# Substitutions in a nanobody against a fungal DNA helicase

The target is a DNA 3'-5' helicase from Helotiales, possibly one domain of it.

Target sequence: MRSKASFRRRQRETTNDTRDLVHDAENTTSMLAIQGLVEKARYASGEVQKGIIQAGLQRHLYPFKPRQKRVDAIWHLVFKKEDLLLAAKISFGKSIIFQTAPLFCRGGIGLIIIPLDRIGQEQCIKIQRLPGARSVFINGGTDKTDALAQEIEMGAYTHLIMGPEIAAGWFRSIARNPSFKRRVSIIAIDELHLVAL

Starting nanobody: QVQLQESGGGLVQAGGSLRLSCAASERSEDVLIMGWFRQAPGREREFLAQINIDIGLTYYAESVKDRTTISRDNAKNTVYLEMNNLNADDTGIYFCAAKDLATRGRGGKYDYWGQGTQVTVSS

Here is the predicted structure of the unmutated complex.
Amino acid sequence: MRSKASFRRRQRETTNDTRDLVHDAENTTSMLAIQGLVEKARYASGEVQKGIIQAGLQRHLYPFKPRQKRVDAIWHLVFKKEDLLLAAKISFGKSIIFQTAPLFCRGGIGLIIIPLDRIGQEQCIKIQRLPGARSVFINGGTDKTDALAQEIEMGAYTHLIMGPEIAAGWFRSIARNPSFKRRVSIIAIDELHLVAL
Amino acid sequence: QVQLQESGGGLVQAGGSLRLSCAASERSEDVLIMGWFRQAPGREREFLAQINIDIGLTYYAESVKDRTTISRDNAKNTVYLEMNNLNADDTGIYFCAAKDLATRGRGGKYDYWGQGTQVTVSS
């Protein structure tokens, strides 16, 4: 009869996951370590999972305490794999969601569709400053070679920023690659007003 | 500034295997794509394989994919190339290379190169 041993093991594992993982997240030295904790926490409570997200944001990515609504949104993208698409006007405060969600998953990718090159370039620069981020801005002036496509498919970049014409054109075959699709954490589309979040 | 050091070259008999190592002097967050090239005398440098050392994705030149393996050991900052069923056409200098992704959008360029290690295949 295994019921007593199974009960003790389950109880012990739940307790350890709750306390140890959030404490570990608060003492990490890099987003790579946070990504490891995210993987370990897939069956942990939502409170533990959100604690890891908050620790990653506050310890490594931003000097301010993130608003709970932003933590919740990133938690949905990272742990629930829900609402892959974020359609919103690019504005102050909401950028944190698409800037950071890809950084919580090993090999995570943010696809950011911005029709105005000036705004796309600005976002690329902001994201590149984040530890662990590797952003690229792809526009009409970019030499769209097979080598660049392979680099993207090889996971060289965490964030891909482009206009809608490039996303629907040259980028389409890359977007259809199953290995690439599996790694997409978020698709953010500027100036699409229709998603109530 | 990443420095790359190849090792494991030398004389190999036809039908044999090579096992090369490339040690990086330090870990850099922007250096994630590492690759192997070779150059036979009088010929252009030839791409063989590349790896994303963070997530393990690989890509191989079609001409060698059936007998070639690229791998990594991140604890040692080292990338490996194994190639089986060697023949005389595999003779050349084998180079390790790495991309510096801080230059964003350059696509295809390798920024850091090792000095190379000679592989000679004899019959």

Nothing here has been tested at the bench: the structures and the binding outcomes are all computed, not measured.

## Leu32 to Tyr

The first trial changes Leu32, in the binder's CDR1, to Tyr, and is predicted to leave binding about where it was. The starting design stays the current lead. Leu32 makes only slight contact with the target's Arg134, whereas Tyr32 packs against the target's Ala156. In exchange, binder residues Ile33 and Leu101 lose their packing on Ala156, and Lys99 loses its salt bridge to the target's Glu151. The new contact probably just offsets the lost ones.

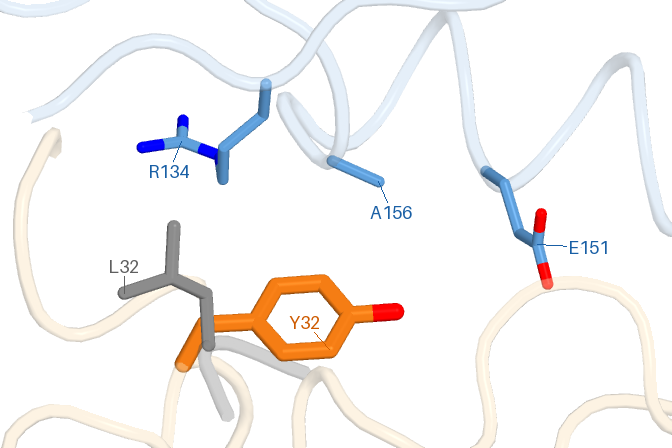
Close-up of Leu32 to Tyr, with the old side chain gray, the new one orange, and the target's Arg134, Glu151 and Ala156 blue. Here and below, any dashes link polar atoms that lie close in one sampled model; the discussion ignores those that don't recur across predictions.

## Gln50 to Asp, Asn52 to Phe and Leu101 to Glu

This trial makes three substitutions at once, two in CDR2 and one in CDR3, and together they are predicted to weaken binding severely. None is kept. In the current lead, Gln50 packs on the target's Met154, Asn52's side chain hydrogen-bonds to the backbone of Met154 and Gly155, and Leu101 packs on Arg134 and Ala156. The model cannot place the triple variant reliably, so there are no new contacts to read, and the damage can't be pinned on any one change.

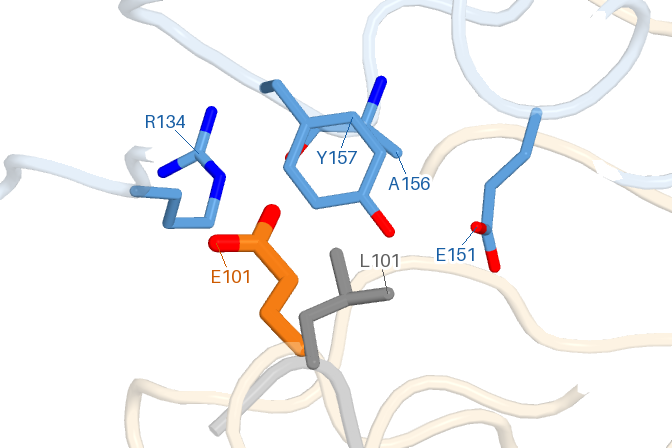
Close-up of Leu101 to Glu, the variant laid onto the earlier design's pose, with the target's Arg134, Glu151, Ala156 and Tyr157.

## Leu101 to Lys

Here Leu101 alone becomes Lys, and no real change in binding is predicted, so the lead stands. Leu101 packs on the target's Arg134 and Ala156; Lys101 keeps only a light touch on Arg134. The binder's Leu32 picks up packing on Ala156 while Ile33 gives it up. A positive charge near Arg134 sounds unfavorable, yet no penalty appears, and the contacts don't explain why.

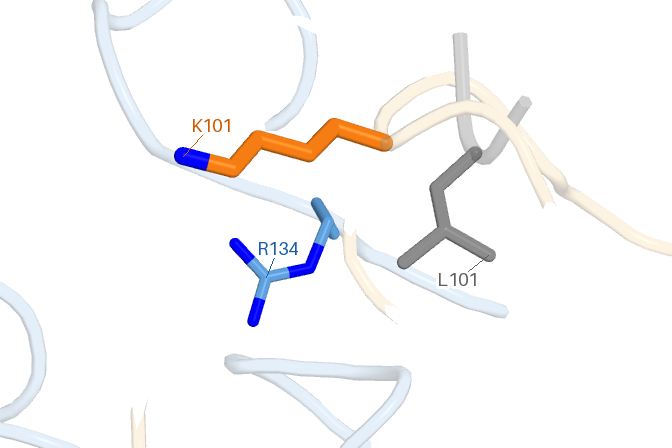
Close-up of Leu101 to Lys, the old binder laid onto the new pose, with the target's Arg134.

## Arg27 to Ser

Arg27, in CDR1, is replaced by Ser, and predicted binding is essentially unchanged. The lead is kept as it was. Neither side chain holds a lasting contact with the target, which probably explains why trading a long, charged residue for a small polar one costs nothing.

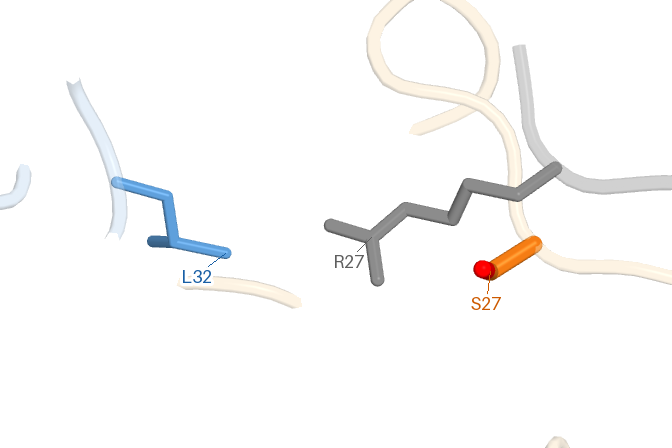
Close-up of Arg27 to Ser, with the target's Leu32.

## Ile33 to Glu

With Ile33 of CDR1 changed to Glu, binding is predicted to weaken drastically, and the substitution is dropped. Ile33 packs on the target's Ala156. No dependable position emerges for Glu33, so its own contacts are unknown. The likely reason is polarity: a charged side chain is a poor replacement for a greasy one against a nonpolar alanine.

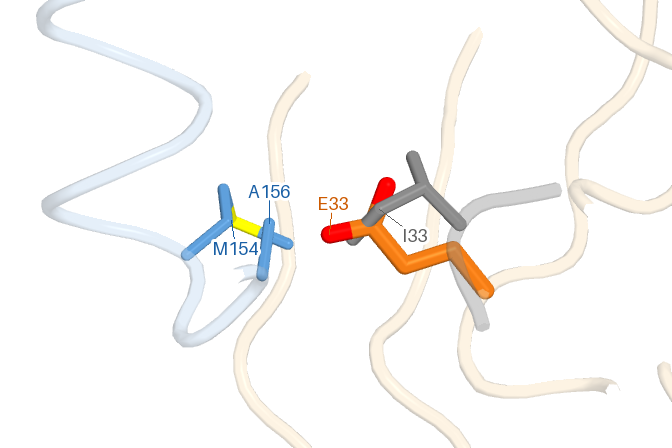
Close-up of Ile33 to Glu, with the target's Met154 and Ala156.

## Leu32 to Asp

Next door, Leu32 becomes Asp, which is also predicted to weaken binding by a wide margin. Leu32 stays in the lead. Its contact with the target's Arg134 is slight, and the model gives no trustworthy placement for Asp32. On charge alone, an acid near an arginine might look attractive. The result suggests that this spot prefers a less polar side chain, in keeping with Tyr being tolerated here.

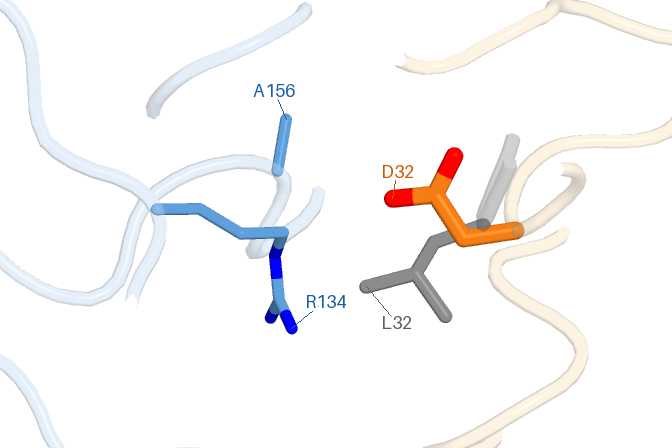
Close-up of Leu32 to Asp, with the target's Arg134 and Ala156.

## Glu29 to Tyr, Ile55 to Glu and Gly108 to Thr

This trial alters one residue in each CDR, and the combination is predicted to weaken binding heavily. All three substitutions are discarded. Ile55 has the most to lose, since it packs on the target's Arg106 and Gly107. Glu29 only grazes Gly132 and Arg134, and Gly108 only grazes Ala147 and Glu151. With no reliable pose for the variant, the blame can't be divided among them.

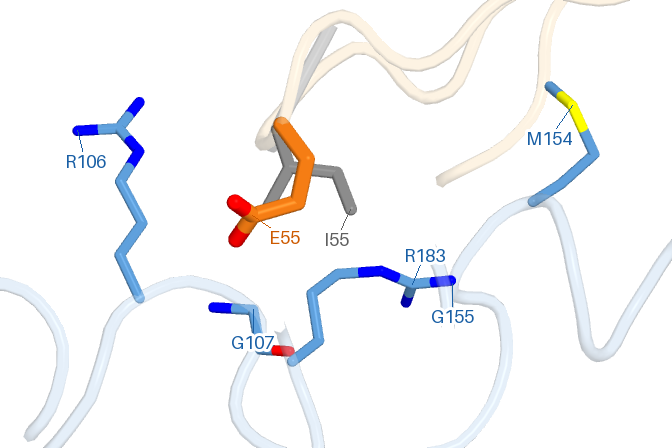
Close-up of Ile55 to Glu, with the target's Arg106, Gly107, Met154, Gly155 and Arg183.

## Arg27 to Thr

Arg27 is exchanged for Thr this time, and binding is predicted to hold steady, leaving the lead in place. Like Arg and Ser, Thr27 makes no stable contact. Elsewhere, the backbone of the binder's Gly107 gains a hydrogen bond to the target's Glu151, while Ile33 loses its packing on Ala156. These shifts may simply balance out.

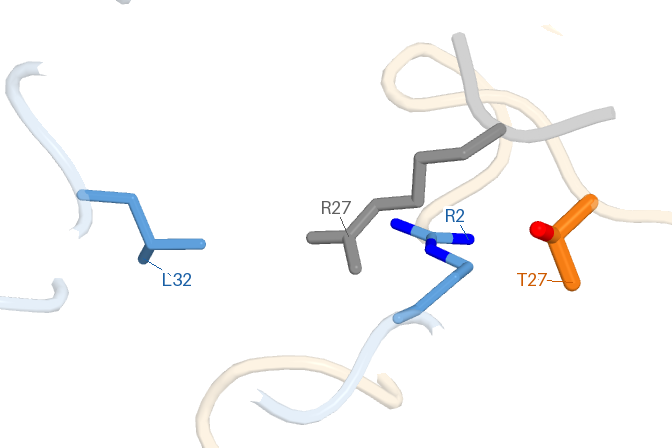
Close-up of Arg27 to Thr, with the target's Arg2 and Leu32.

## Ile33 to Trp

Ile33 to Trp is predicted to weaken binding badly, so Ile33 remains. Trp is nonpolar enough to suit the target's Ala156, which means that polarity can't be the complaint this time. Size is the likelier one: Trp is much bulkier than Ile. That remains an inference, because the model finds no dependable pose for Trp33.

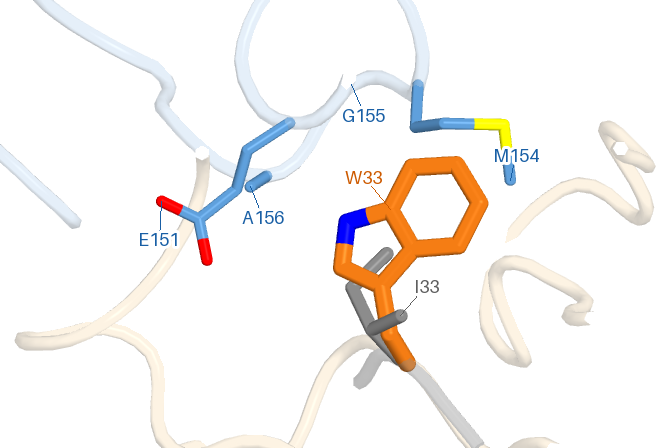
Close-up of Ile33 to Trp, the variant laid onto the earlier design's pose, with the target's Glu151, Met154, Gly155 and Ala156.

## Arg27 to His, Ile33 to Ser and Arg104 to Tyr

Three substitutions arrive together, and the set is predicted to weaken binding profoundly. None is carried forward. Arg27 has no lasting contact to lose, but Ile33 packs on the target's Ala156, and Arg104, in CDR3, packs on Gln128. The variant can't be placed with confidence. Losing Ile33 may well matter, given the two single changes there, but this trial doesn't isolate it.

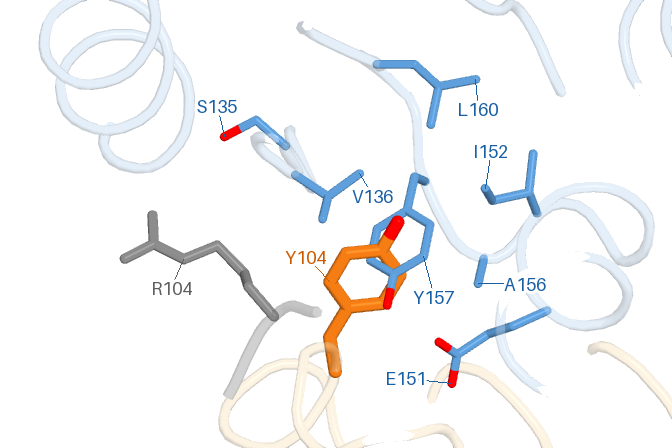
Close-up of Arg104 to Tyr, the variant laid onto the earlier design's pose, with the target's Ser135, Val136, Glu151, Ile152, Ala156, Tyr157 and Leu160.

## Lys99 to Phe

Replacing Lys99 of CDR3 with Phe is predicted to make little difference to binding, and the lead keeps its Lys. This is instructive, because Lys99 forms a salt bridge with the target's Glu151 and Phe99 has no steady contact at all. Perhaps the salt bridge adds little overall, as charged groups must give up water to pair.

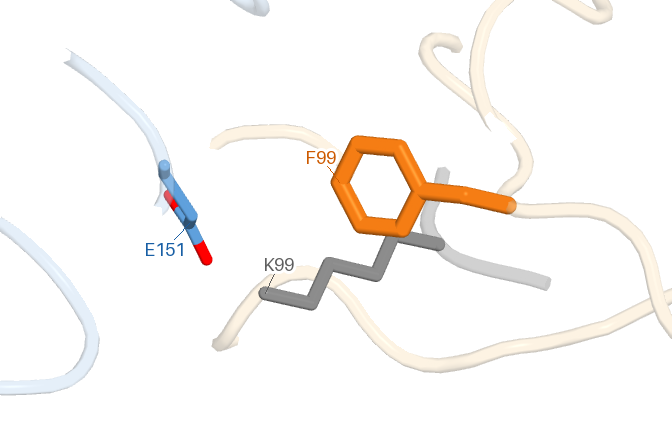
Close-up of Lys99 to Phe, with the target's Glu151.

## Glu29 to Ser

Glu29, in CDR1, is changed to Ser, with predicted binding much the same as before. The lead is unaltered. Glu29 makes only slight contact with the target's Gly132 and Arg134, and Ser29 has no steady contact. The binder's Leu57 gains packing on Arg183. With so little contact at position 29 to begin with, there is probably little to lose.

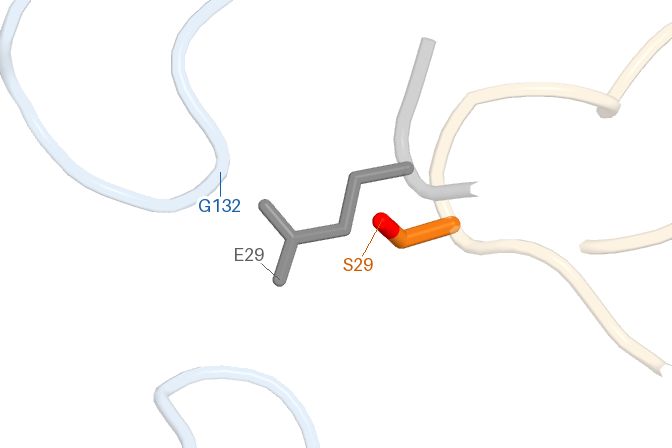
Close-up of Glu29 to Ser, with the target's Gly132.

## Leu32 to Val

Position 32 comes up again, now as Leu to Val, and this is predicted to strengthen binding. Val32 joins the current lead. Where Leu32 only skims the target's Arg134, Val32 packs on it. Glu29's side chain also gains a hydrogen bond to the backbone of Gly132, and Ile33 adds packing on Met154. The smaller nonpolar side chain may let CDR1 settle more closely.

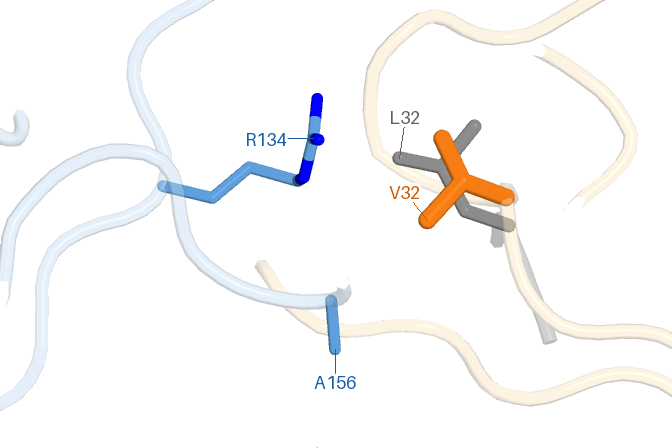
Close-up of Leu32 to Val, with the target's Arg134 and Ala156.

## Gly107 to Ala

On the Val32 background, the binder's Gly107 in CDR3 becomes Ala, and binding is predicted to strengthen again. Ala107 is carried forward. Gly107 lightly touches the target's Glu151 and Tyr157, while Ala107 packs on Leu148, plausibly because its methyl group adds a little nonpolar surface. In CDR1, Arg27 now packs on the target's Leu32, and Glu29 packs on Gly132 and gains a side-chain hydrogen bond to the backbone of Met31.

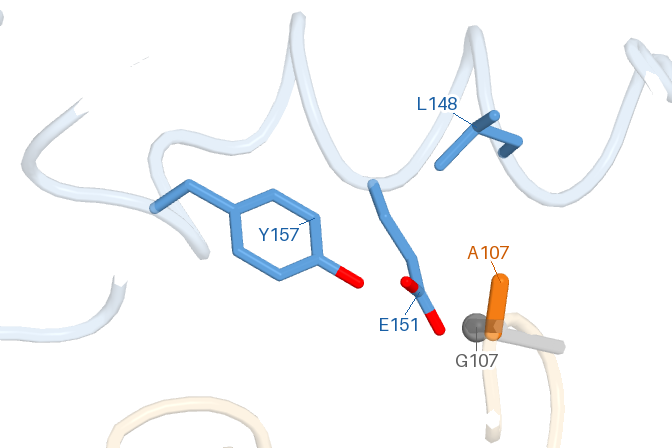
Close-up of Gly107 to Ala, with the target's Leu148, Glu151 and Tyr157.

## Asp30 to Asn, Ile53 to Val and Leu101 to Phe

This trial combines substitutions in all three CDRs, and together they are predicted to strengthen binding greatly. All three enter the lead. The visible change is at position 101: Leu packs on the target's Arg134 and Ala156, whereas Phe packs on those two plus Glu151 and Tyr157, and its backbone hydrogen-bonds to Gln128. Residue 30 keeps the same slight contacts with Ala133 and Arg134, and residue 53 has none before or after. The larger aromatic surface of Phe101 is a reasonable explanation, though no trial separates it from its companions.

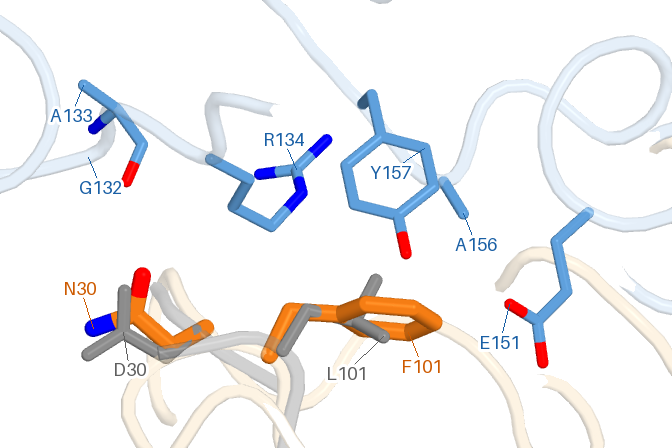
Close-up of Leu101 to Phe and Asp30 to Asn, with the target's Gly132, Ala133, Arg134, Glu151, Ala156 and Tyr157.

## Ile55 to Tyr

Ile55, in CDR2, is switched to Tyr, which is predicted to weaken binding, though not catastrophically. Ile55 stays. Tyr55 still packs on the target's Arg106 and Gly107 and adds a side-chain hydrogen bond to Gly107's backbone, but it loses Ile55's packing on Arg183. Further off, Glu29 loses its bond to Met31's backbone and Gln50 its hydrogen bond to Gln150. The binder's Arg72 also ends up near Arg106, where like charges should repel. One new hydrogen bond apparently doesn't repay all that.

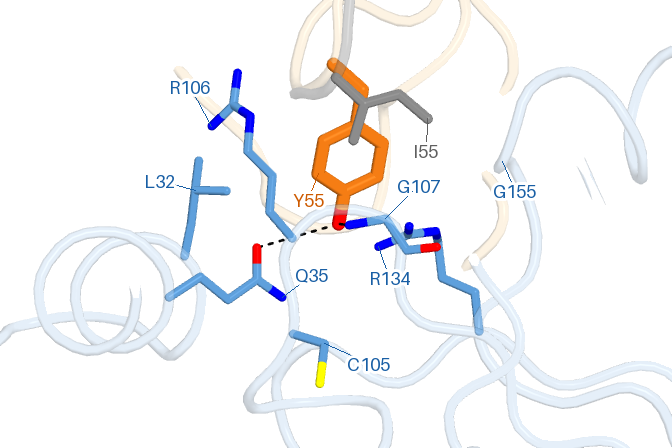
Close-up of Ile55 to Tyr, with the target's Leu32, Gln35, Cys105, Arg106, Gly107, Arg134 and Gly155.

## Ile33 to Phe, Phe101 to Trp and Arg104 to Leu

These three substitutions together are predicted to weaken binding dramatically, and the lead keeps its original residues. Phe33 actually touches more, adding the target's Glu151 and Ala156 to Met154. Trp101 keeps Arg134 and packs on Gln128, but loses the backbone hydrogen bond there and the packing on Glu151, Ala156 and Tyr157. Leu104 takes up those last three contacts and leaves Gln128. Glu29 loses its hydrogen bonds to the backbones of Met31 and Gly132. The added bulk at 33 and 101 may force this rearrangement, but the trial can't say which change does the harm.

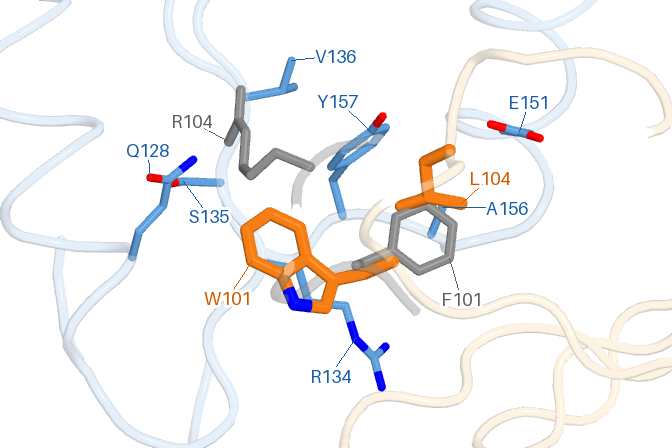
Close-up of Phe101 to Trp and Arg104 to Leu, with the target's Gln128, Arg134, Ser135, Val136, Glu151, Ala156 and Tyr157.

## Asn52 to Gly, Ile55 to Pro and Ala107 to Thr

The last trial makes two substitutions in CDR2 and one in CDR3, and the trio is predicted to weaken binding very strongly. None is adopted. Gly52 has no side chain to hydrogen-bond to the backbone of the target's Met154 and Gly155, as Asn52 does. Pro55 loses all of Ile55's packing on Arg106, Gly107 and Arg183. Thr107 trades packing on Ala147 and Leu148 for slight contact with Glu151 and Tyr157. Each loss could contribute, and their shares are unknown.

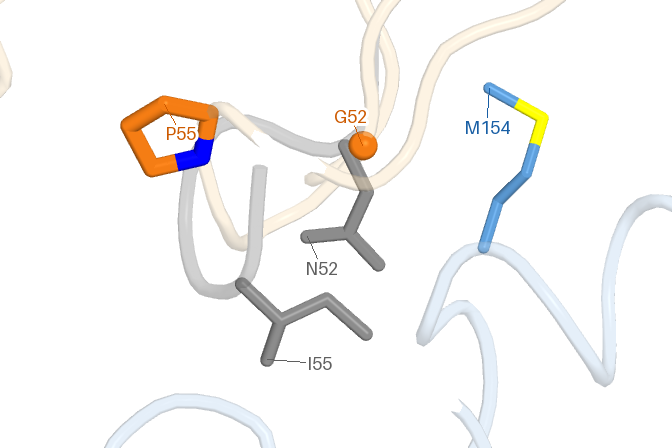
Close-up of Ile55 to Pro and Asn52 to Gly, the old binder laid onto the new pose, with the target's Met154.

## The final design

The best design is therefore the start plus Leu32 to Val, Gly107 to Ala, Asp30 to Asn, Ile53 to Val and Leu101 to Phe. Its binding is predicted to be far stronger than the starting design's.

Final nanobody: QVQLQESGGGLVQAGGSLRLSCAASERSENVVIMGWFRQAPGREREFLAQINVDIGLTYYAESVKDRTTISRDNAKNTVYLEMNNLNADDTGIYFCAAKDFATRGRAGKYDYWGQGTQVTVSS

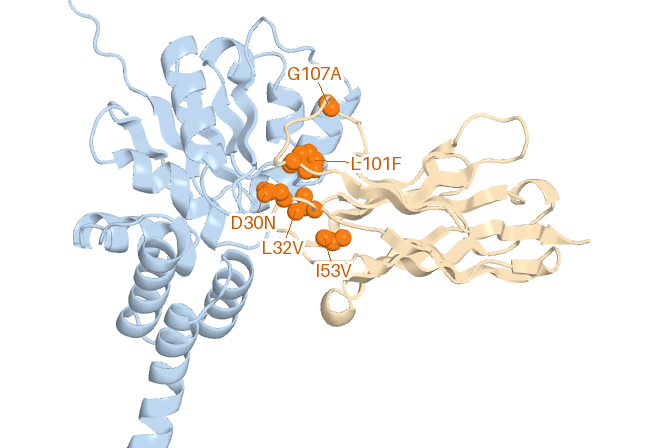
The whole final complex, target pale blue and binder pale orange, with the side chains that differ from the start as orange spheres.

## What this target wants from a binder

The predictions favor a compact, nonpolar CDR1 tip. At position 32, Val does best, Leu and Tyr are tolerated, and Asp is to be avoided. Position 33 favors Ile, facing the target's Met154 and Ala156; Glu and Trp each fail there alone, and Ser and Phe appear only in failed combinations.

In CDR2, position 55 favors a nonpolar, medium-sized side chain against Arg106, Gly107 and Arg183. Tyr is weaker there, while Glu and Pro are suspect but untested alone. Asn52 looks worth keeping for its hydrogen bonds to the target's backbone, though its replacements, too, were only tried in company.

In CDR3, position 101 seems to favor Phe, with the caveat that it came with two other changes. Position 107 favors the small step from Gly to Ala; the larger, polar Thr comes only in a failed trio. Arg104 packs on Gln128 and is best left alone until its replacements are tested singly.

Other positions look forgiving. Arg27 accepts Ser or Thr, Glu29 accepts Ser, and Lys99 accepts Phe despite losing a salt bridge. The first two were tested before those residues gained their later contacts, so that freedom may have narrowed in the final design.